Mutating a nanobody against an MqsR family toxin

The surface covered by this nanobody was made of helices and nearby loops, with small and hydrophobic side chains lying among a few charged ones. It belongs to an MqsR family toxin from a type II toxin-antitoxin system of an unclassified Variovorax. All structures and outcomes here were computed, and none was measured in an experiment.

Target sequence: MLRLGRISFKPDDSAMEKSKPRWSLSVVRALAVEGRWAVSHSALAGAARLGLDAAGLLRLVMALGSADFHRSMNRAADRRSWQDVYRTAGATGCVELKLSAQAELLIASCQACRP

Starting nanobody: QVQLVESGGGLVQAGGSLRLSCAASGITPSIRLMGWYRQAPGKERELVAGINLNDGYTYYADSVKGRFTISRDNAKNTVYLQMNSLKPEDTAVYYCAADDPRRYSDSYWGQGTQVTVSS

The two are predicted to dock like this:
């Protein structure tokens, strides 16, 4: 007689990864232009290390194209934790941005791309 | 050596139209945004309209939506601002700008062209 085992559910960020952005760049850009955007403290700190102020971050977002999209990921079990990851050229090399656009545009992370 | 030269400014009565041109030279593929900013006396420079050079996405300040249209001529590296239904509040020096990701805080700027809208 086979024993029924429990299936353990463990979130896997790579399994939650998507090849399409959660929010279109049209939506992202519209929120930015409407002034409905914010930058997290960690994104501001990361941007400063790269020579970016908040205005520079906004211009970087407005310059994004679909080819810059890297992946979409969810770091939590709920559907409200999605982030779109973009990689683009910056003054000191590749820059990685993490964005969400629920009620407003949030620039959640800005850092140098990892190898 | 990006160079931006604005033209087309002038004096116009309220309700009138003007078309600004920005002739760009030295544009590289790394420059992804061009646009128009304006500065009225005693005010800070503000965005008027912009265009993403890679996919053609256009965006506008609320104060000009429906009245102004940004466009480009890919063959000539020229960006235009068609300004219709002009108001005295539109009076400003208009600047063409080009953004290179490598110059985050420091866009390339033209010298500006004056637009004056009389009532």
């Amino acid at each position: 007689m086979l024993r029924l085992g429990r299936i353990s559910f463990k979130p896997d960020d790579s399994a939650m990864e998507k090849s399409k952005p959660r929010w279109s760049l049209s939506v992202v850009r519209a929120l930015a232009v409407e002034g409905r955007w914010a930058v997290s403290h960690s994104a501001l700190a990361g941007a400063a290390r790269l020579g970016l102020d908040a205005a520079g971050l906004l211009r970087l977002v407005m310059a994004l194209g679909s080819a810059d999209f890297h992946r979409s990921m969810n770091r939590a079990a709920d559907r409200r934790s999605w982030q779109d990851v973009y990689r683009t050229a910056g003054a000191t090399g590749c820059v990685e941005l993490k964005l969400s656009a629920q009620a407003e545009l949030l620039i959640a992370s800005c850092q140098a791309c990892r190898p | 050596q990006v160079q931006l030269v604005e033209s087309g400014g002038g004096l116009v009565q309220a309700g009138g139209s003007l078309r600004l041109s920005c002739a760009a030279s030295g544009i590289t593929p790394s420059i992804r945004l061009m646009g128009w900013y304006r500065q009225a006396p005693g005010k800070e420079r503000e965005l008027v309209a912009g265009i993403n050079l890679n996919d053609g996405y256009t965006y506008y300040a609320d104060s000009v939506k429906g009245r102004f249209t940004i466009s480009r001529d890919n063959a000539k590296n020229t960006v235009y601002l068609q300004m219709n239904s002009l108001k005295p509040e539109d009076t400003a020096v208009y600047y063409c700008a080009a953004d290179d990701p490598r110059r985050y805080s420091d866009s390339y700027w033209g010298q500006g062209t004056q637009v004056t809208v009389s009532s």

Residues are numbered sequentially along each chain, not by an antibody scheme. Every mutation was in the binder, and each step was built on and compared with the reference, meaning the best design up to that point.

Step 1. Leu33→Phe/Asp99→Gln changed two loops at once. Leu33 in CDR1 had packed against target Met62 and Ala63, and Asp99 in CDR3 had formed a salt bridge with target Arg59. The change seemed to hurt predicted binding badly, and no reliable pose emerged. A bulky ring may have crowded the helix, and glutamine lacks the charge for a salt bridge, but the two effects could not be separated.

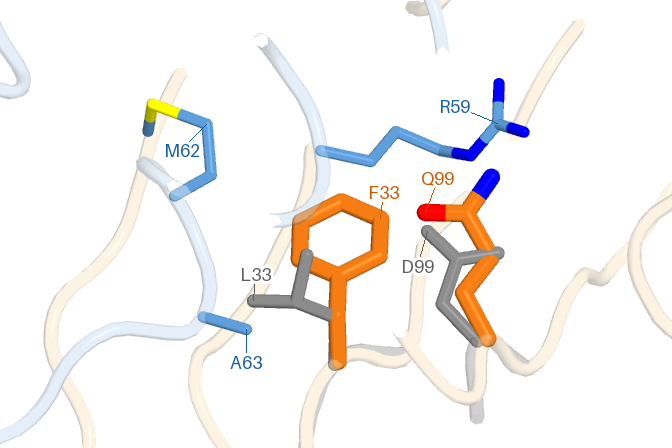
Leu33→Phe/Asp99→Gln laid onto the earlier pose near target Arg59, Met62 and Ala63, with old side chains gray, new ones orange and target residues blue. These views use one predicted model apiece and draw its polar contacts as dashes; the text goes by what most predictions agree on, which may be fewer bonds.

Step 2. Tyr59→Glu replaced a CDR2 ring that rested on target Val33 and Met62. The variant's predicted affinity decreased sharply. The model could not place it with confidence, probably because a carboxylate is a poor cover for two hydrophobic side chains.

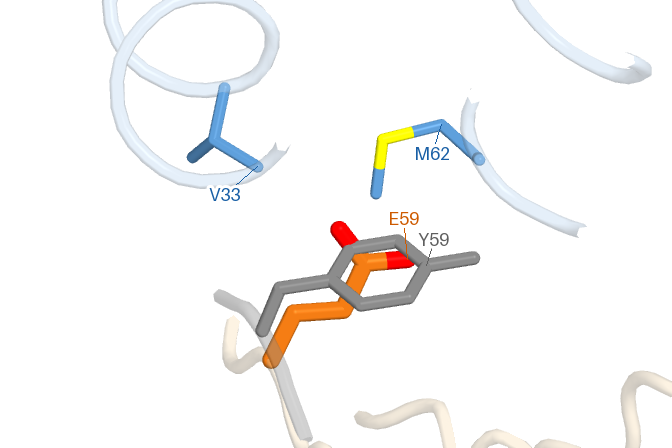
Tyr59→Glu beside target Val33 and Met62.

Step 3. Ser105→Asn lengthened a CDR3 residue that only grazed target Gly51, Asp53 and Arg59. Against the reference, its predicted binding was judged better, and it was carried forward. Asn105 hydrogen bonded to the backbone of target Gly51 and Asp53 and packed against Leu52 and Asp53, while its own backbone bonded to target Arg59. The amide apparently reached a loop that serine was too short to engage.

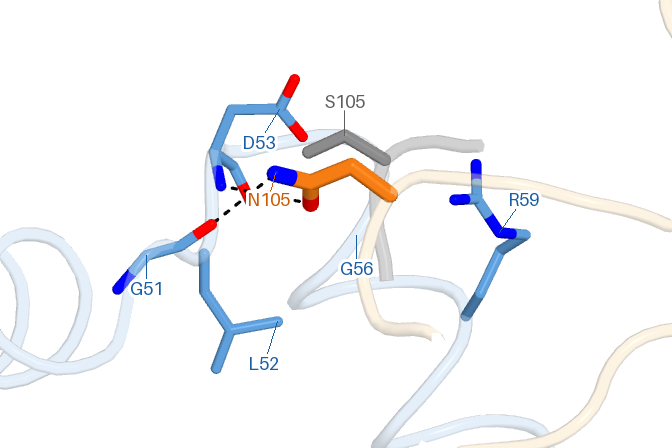
Ser105→Asn with target Gly51, Leu52, Asp53, Gly56 and Arg59.

Step 4. Leu33→Gly/Tyr57→Phe removed the side chain lying on target Met62 and Ala63, plus the hydroxyl of a CDR2 tyrosine. In this reference, Tyr57 had packed on target Arg29 and bonded to the backbone of Ala30. The pair left the modelled hold on the target much looser, with no dependable pose. Lost leucine packing was a plausible cause, though neither mutation was tried alone.

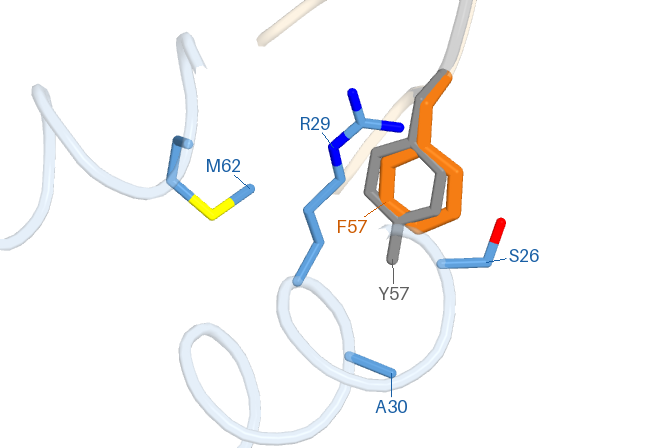
Tyr57→Phe laid onto the earlier pose near target Ser26, Arg29, Ala30 and Met62.

Step 5. Tyr57→Arg swapped the same tyrosine, with its contacts to target Arg29 and Ala30, for a long cation. This seemed to do great harm to predicted binding, and the complex was no longer confidently modelled. Repulsion from target Arg29 was the likely reason.

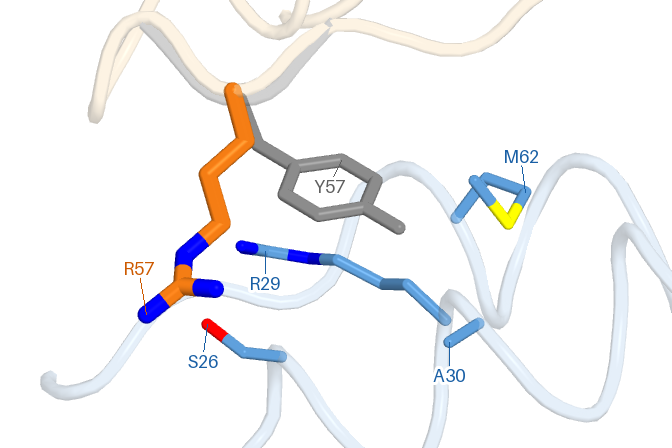
Tyr57→Arg laid onto the earlier pose near target Ser26, Arg29, Ala30 and Met62.

Step 6. Asn52→Gly/Tyr104→Leu altered two well-connected residues. Asn52 in CDR2 had hydrogen bonded to the backbone of target Met62 and Leu64. Tyr104 in CDR3 had packed among target Leu50, Leu52, Gly90, Ala91 and Val95, with hydrogen bonds to Arg59 and Ala91. Computed affinity fell steeply, and no convincing pose remained. Losing either the amide or the ring could have been responsible.

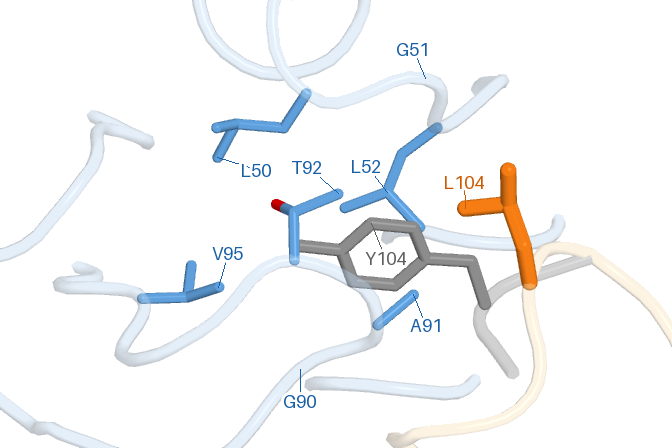
Tyr104→Leu among target Leu50, Gly51, Leu52, Gly90, Ala91, Thr92 and Val95.

Step 7. Asn54→Arg/Tyr104→Phe enlarged a CDR2 residue with no steady target contact and removed the hydroxyl from the ring at 104, which had bonded to the backbone of target Ala91. In the comparison, predicted binding came out better, so this became the reference. Arg54 bonded to the backbone of target Ala63 and formed a salt bridge with Asp68. Binder Arg32 gave up those same partners and bonded to target Thr88 instead. Phe104 shifted onto target Gly56, Arg59, Leu60 and Ala63, a helical face that plausibly suited a nonpolar ring. Neither mutation could be credited alone.

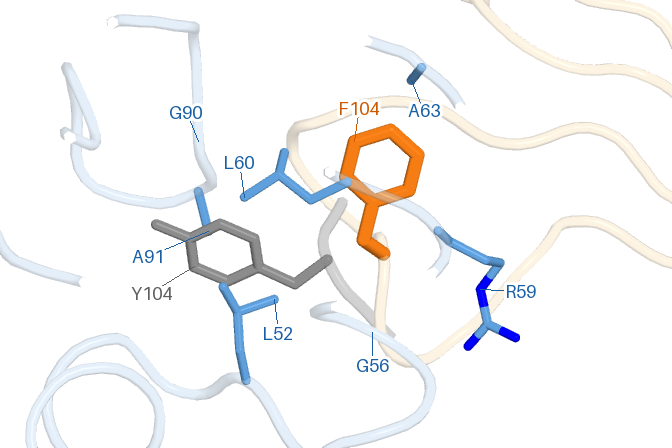
Tyr104→Phe with target Leu52, Gly56, Arg59, Leu60, Ala63, Gly90 and Ala91.

Step 8. Pro101→Gln/Asp106→Tyr changed two CDR3 residues, the proline packing on target Ala89 and the aspartate just brushing target Arg59. They left the predicted grip tighter, and both were kept. Gln101 hydrogen bonded to target Thr88 and the backbone of Ala89, and made a backbone-to-backbone bond with Ala91. Tyr106 still only brushed target Arg59. Replacing proline frees a backbone NH and may have helped the loop meet this strand, although the tyrosine's share was unknown.

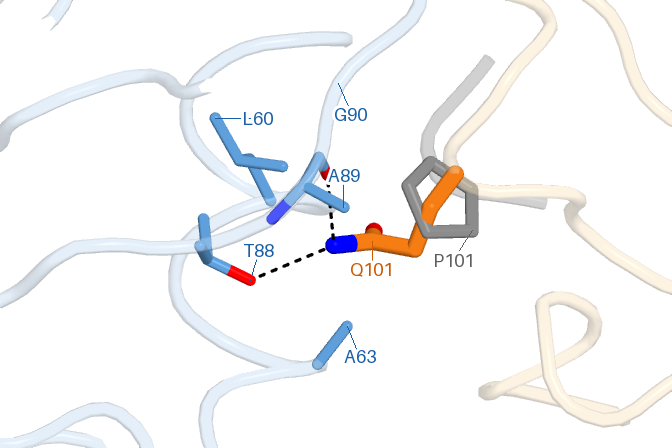
Pro101→Gln near target Leu60, Ala63, Thr88, Ala89 and Gly90.

Step 9. Arg102→Lys kept the positive charge on a CDR3 residue in faint contact with target Gly90 and Ala91. It seemed to do essentially nothing to predicted binding, and arginine stayed. Lysine made equally faint contact, suggesting that the guanidinium group had no special job.

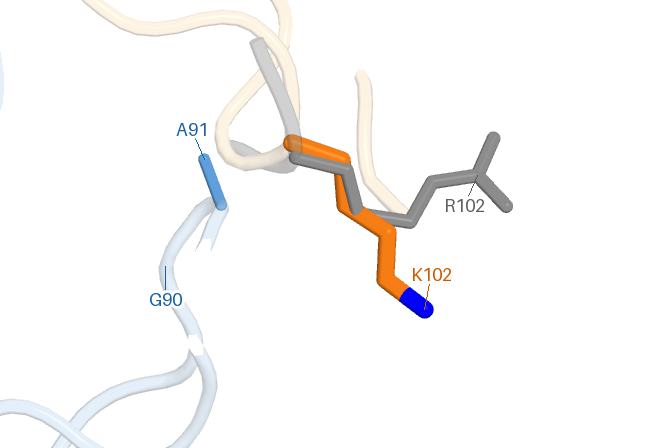
Arg102→Lys next to target Gly90 and Ala91.

Step 10. Gln101→Val/Asn105→Thr replaced the residues bonded to target Thr88, Ala89 and Ala91 and to target Gly51 and Asp53, respectively. Predicted affinity was roughly maintained, and the reference stood. Val101 packed on target Ala89, Thr105 only skimmed Gly51 and Arg59, and the backbone of binder Phe104 regained a bond to target Arg59 that it had lost in step 8. These gains may have offset the missing hydrogen bonds, which were evidently not indispensable.

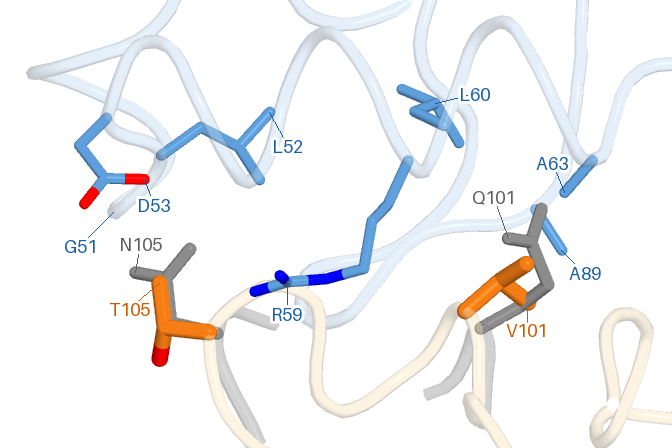
Gln101→Val/Asn105→Thr with target Gly51, Leu52, Asp53, Arg59, Leu60, Ala63 and Ala89.

Step 11. Tyr57→Ala cut away the ring lying against target Arg29. Set beside the reference, its computed binding was judged about equivalent, and it was not adopted. Alanine hardly reached target Arg29, while binder Leu47 picked up packing on target Val33 and binder Asp99 on target Arg59. The ring therefore looked dispensable, which suggested that step 5 had suffered from what arginine added.

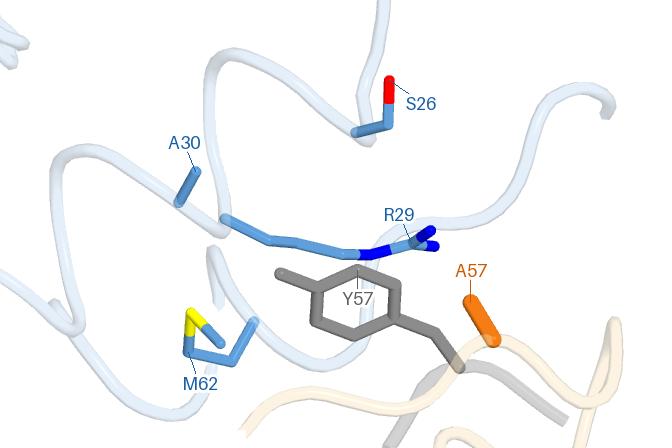
Tyr57→Ala near target Ser26, Arg29, Ala30 and Met62.

Step 12. Leu33→Met/Asp55→Asn exchanged the leucine, by then packed on target Arg59, Met62 and Ala63, and neutralized a CDR2 aspartate paired with target Arg29. The expected hold became far looser, and the model found no trustworthy pose. Both swaps were conservative in size, so either the salt bridge or leucine's branched shape, perhaps both, appeared to matter.

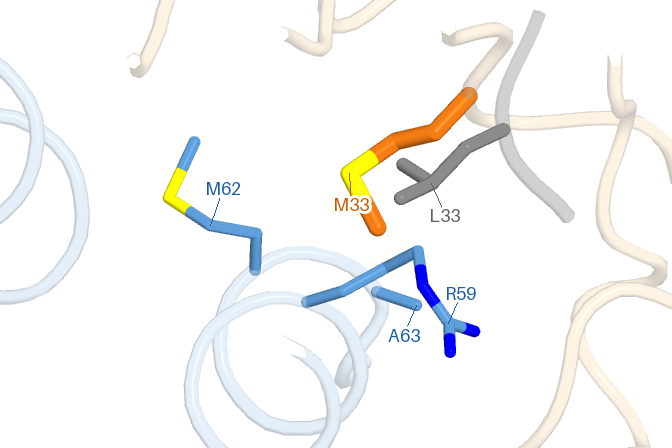
Leu33→Met against target Arg59, Met62 and Ala63.

Step 13. Tyr57→Gln/Asn105→Val replaced the ring on target Arg29 and the amide bonded to target Gly51 and Asp53. The change seemed to hurt predicted binding severely. Gln57 packed on target Ser26 and Arg29 and hydrogen bonded to the latter, but Val105 made no steady contact. Binder Leu33 also lost its packing on target Arg59, and Arg54 its bond to target Ala63. Since alanine at 57 and threonine at 105 had been tolerated, these wider shifts may have contributed.

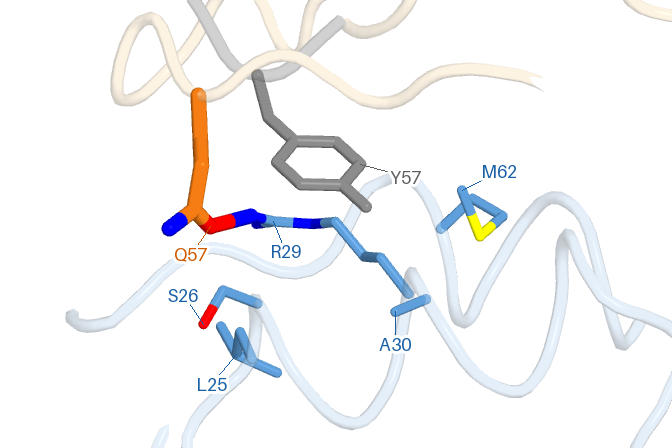
Tyr57→Gln with target Leu25, Ser26, Arg29, Ala30 and Met62.

Step 14. Arg102→Asp reversed the charge on the residue grazing target Gly90 and Ala91. Modelled affinity dropped a long way. Aspartate grazed the same pair, while binder Gln101 lost its bond to target Ala89 and Phe104 gained packing on target Val95. The contacts did not explain so large a fall, though the negative charge may have disturbed the loop.

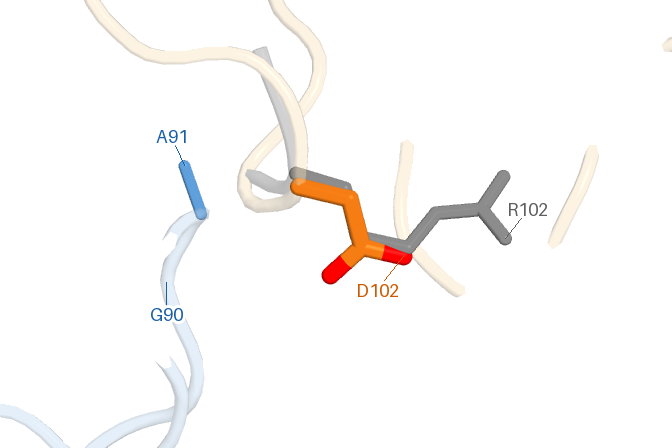
Arg102→Asp next to target Gly90 and Ala91.

Step 15. Gln101→Leu/Asn105→His again replaced the amides bonded to target Thr88 and Ala89 and to target Gly51 and Asp53. This variant's predicted binding was judged far worse than the reference's. Leu101 kept the backbone bond to target Ala91 and packed on Ala63, while His105 found no steady partner. Unlike in step 10, no bond appeared elsewhere to compensate, and these larger side chains may have fitted less well.

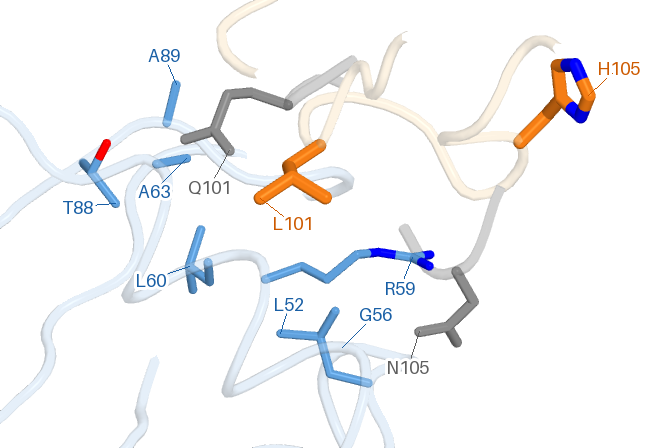
Gln101→Leu/Asn105→His with target Leu52, Gly56, Arg59, Leu60, Ala63, Thr88 and Ala89.

Step 16. Ile31→Ala/Arg102→Gly trimmed a CDR1 residue with no steady target contact and the arginine skimming target Gly90 and Ala91. The pair left the computed hold tighter and was carried forward. Neither new residue added contacts itself. Instead, binder Arg32 packed on target Ala89 and bonded to its backbone, and framework Tyr37 bonded to target Arg59. Binder Asp99 lost its salt bridge, and Gln101 its bonds to target Thr88 and Ala89. Smaller residues may have let the loops settle differently, but which one mattered was unresolved.

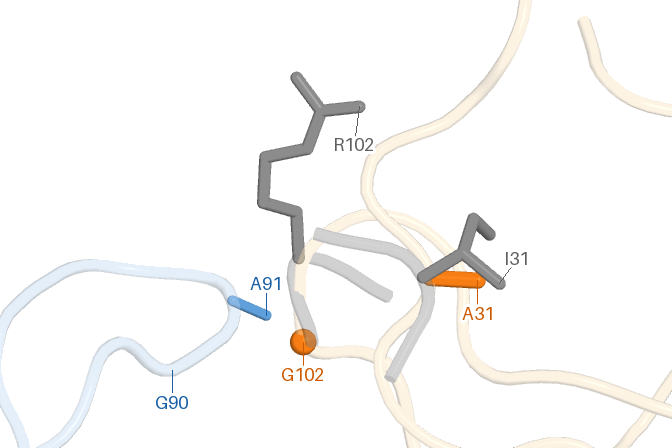
Ile31→Ala/Arg102→Gly, with target Gly90 and Ala91 drawn.

Step 17. Leu33→Ile/Gly102→Lys moved the branch point of the side chain on target Arg59, Met62 and Ala63, and put a long residue back beside target Gly90 and Ala91. This seemed to weaken predicted binding greatly. Ile33 no longer packed on target Arg59, and Lys102 made only glancing contact. The binder also lost Tyr37's bond to target Arg59 and Arg32's packing on target Ala89. Isoleucine's shape was a suspect, but lysine may equally have undone a benefit of glycine.

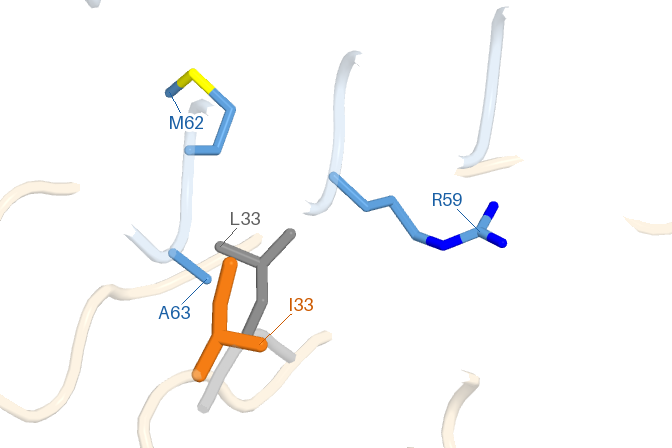
Leu33→Ile against target Arg59, Met62 and Ala63.

The best design overall came from step 16 and carried Ile31→Ala/Asn54→Arg/Pro101→Gln/Arg102→Gly/Tyr104→Phe/Ser105→Asn/Asp106→Tyr. It was predicted to bind far better than the starting nanobody, with a confidently modelled interface.

Final nanobody: QVQLVESGGGLVQAGGSLRLSCAASGITPSARLMGWYRQAPGKERELVAGINLRDGYTYYADSVKGRFTISRDNAKNTVYLQMNSLKPEDTAVYYCAADDQGRFNYSYWGQGTQVTVSS

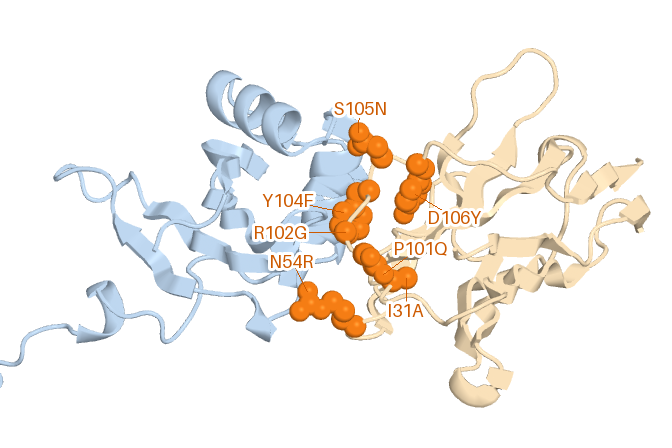
The whole final complex, with the target pale blue, the binder pale orange and side chains that differ from the start as orange spheres.

The predictions favored hydrophobic cover for the target helix carrying Arg59, Met62 and Ala63, supplied by binder Leu33 and Phe104, with Tyr59 spanning target Val33 and Met62. Every variant that replaced Leu33 fared far worse, although each carried a second mutation.

Around that core, they favored matched polar partners. These were an acid at binder 55 for target Arg29, arginine at 54 for target Asp68, and asparagines at 52 and 105 for the backbone of target Met62/Leu64 and Gly51/Asp53. Binder Arg32 engaged target Thr88 and Ala89, and Tyr37 and Tyr106 met target Arg59. Of all the retained mutations, only Ser105→Asn showed its predicted benefit in isolation.

There was more freedom at binder 57, which accepted alanine, and at 101, which accepted valine alongside Thr105. Small residues at 31 and 102 were favored as a pair. The clearest things to avoid, each computed as a single mutation, were glutamate on the hydrophobic patch under binder 59, arginine at 57 facing target Arg29, and aspartate at 102.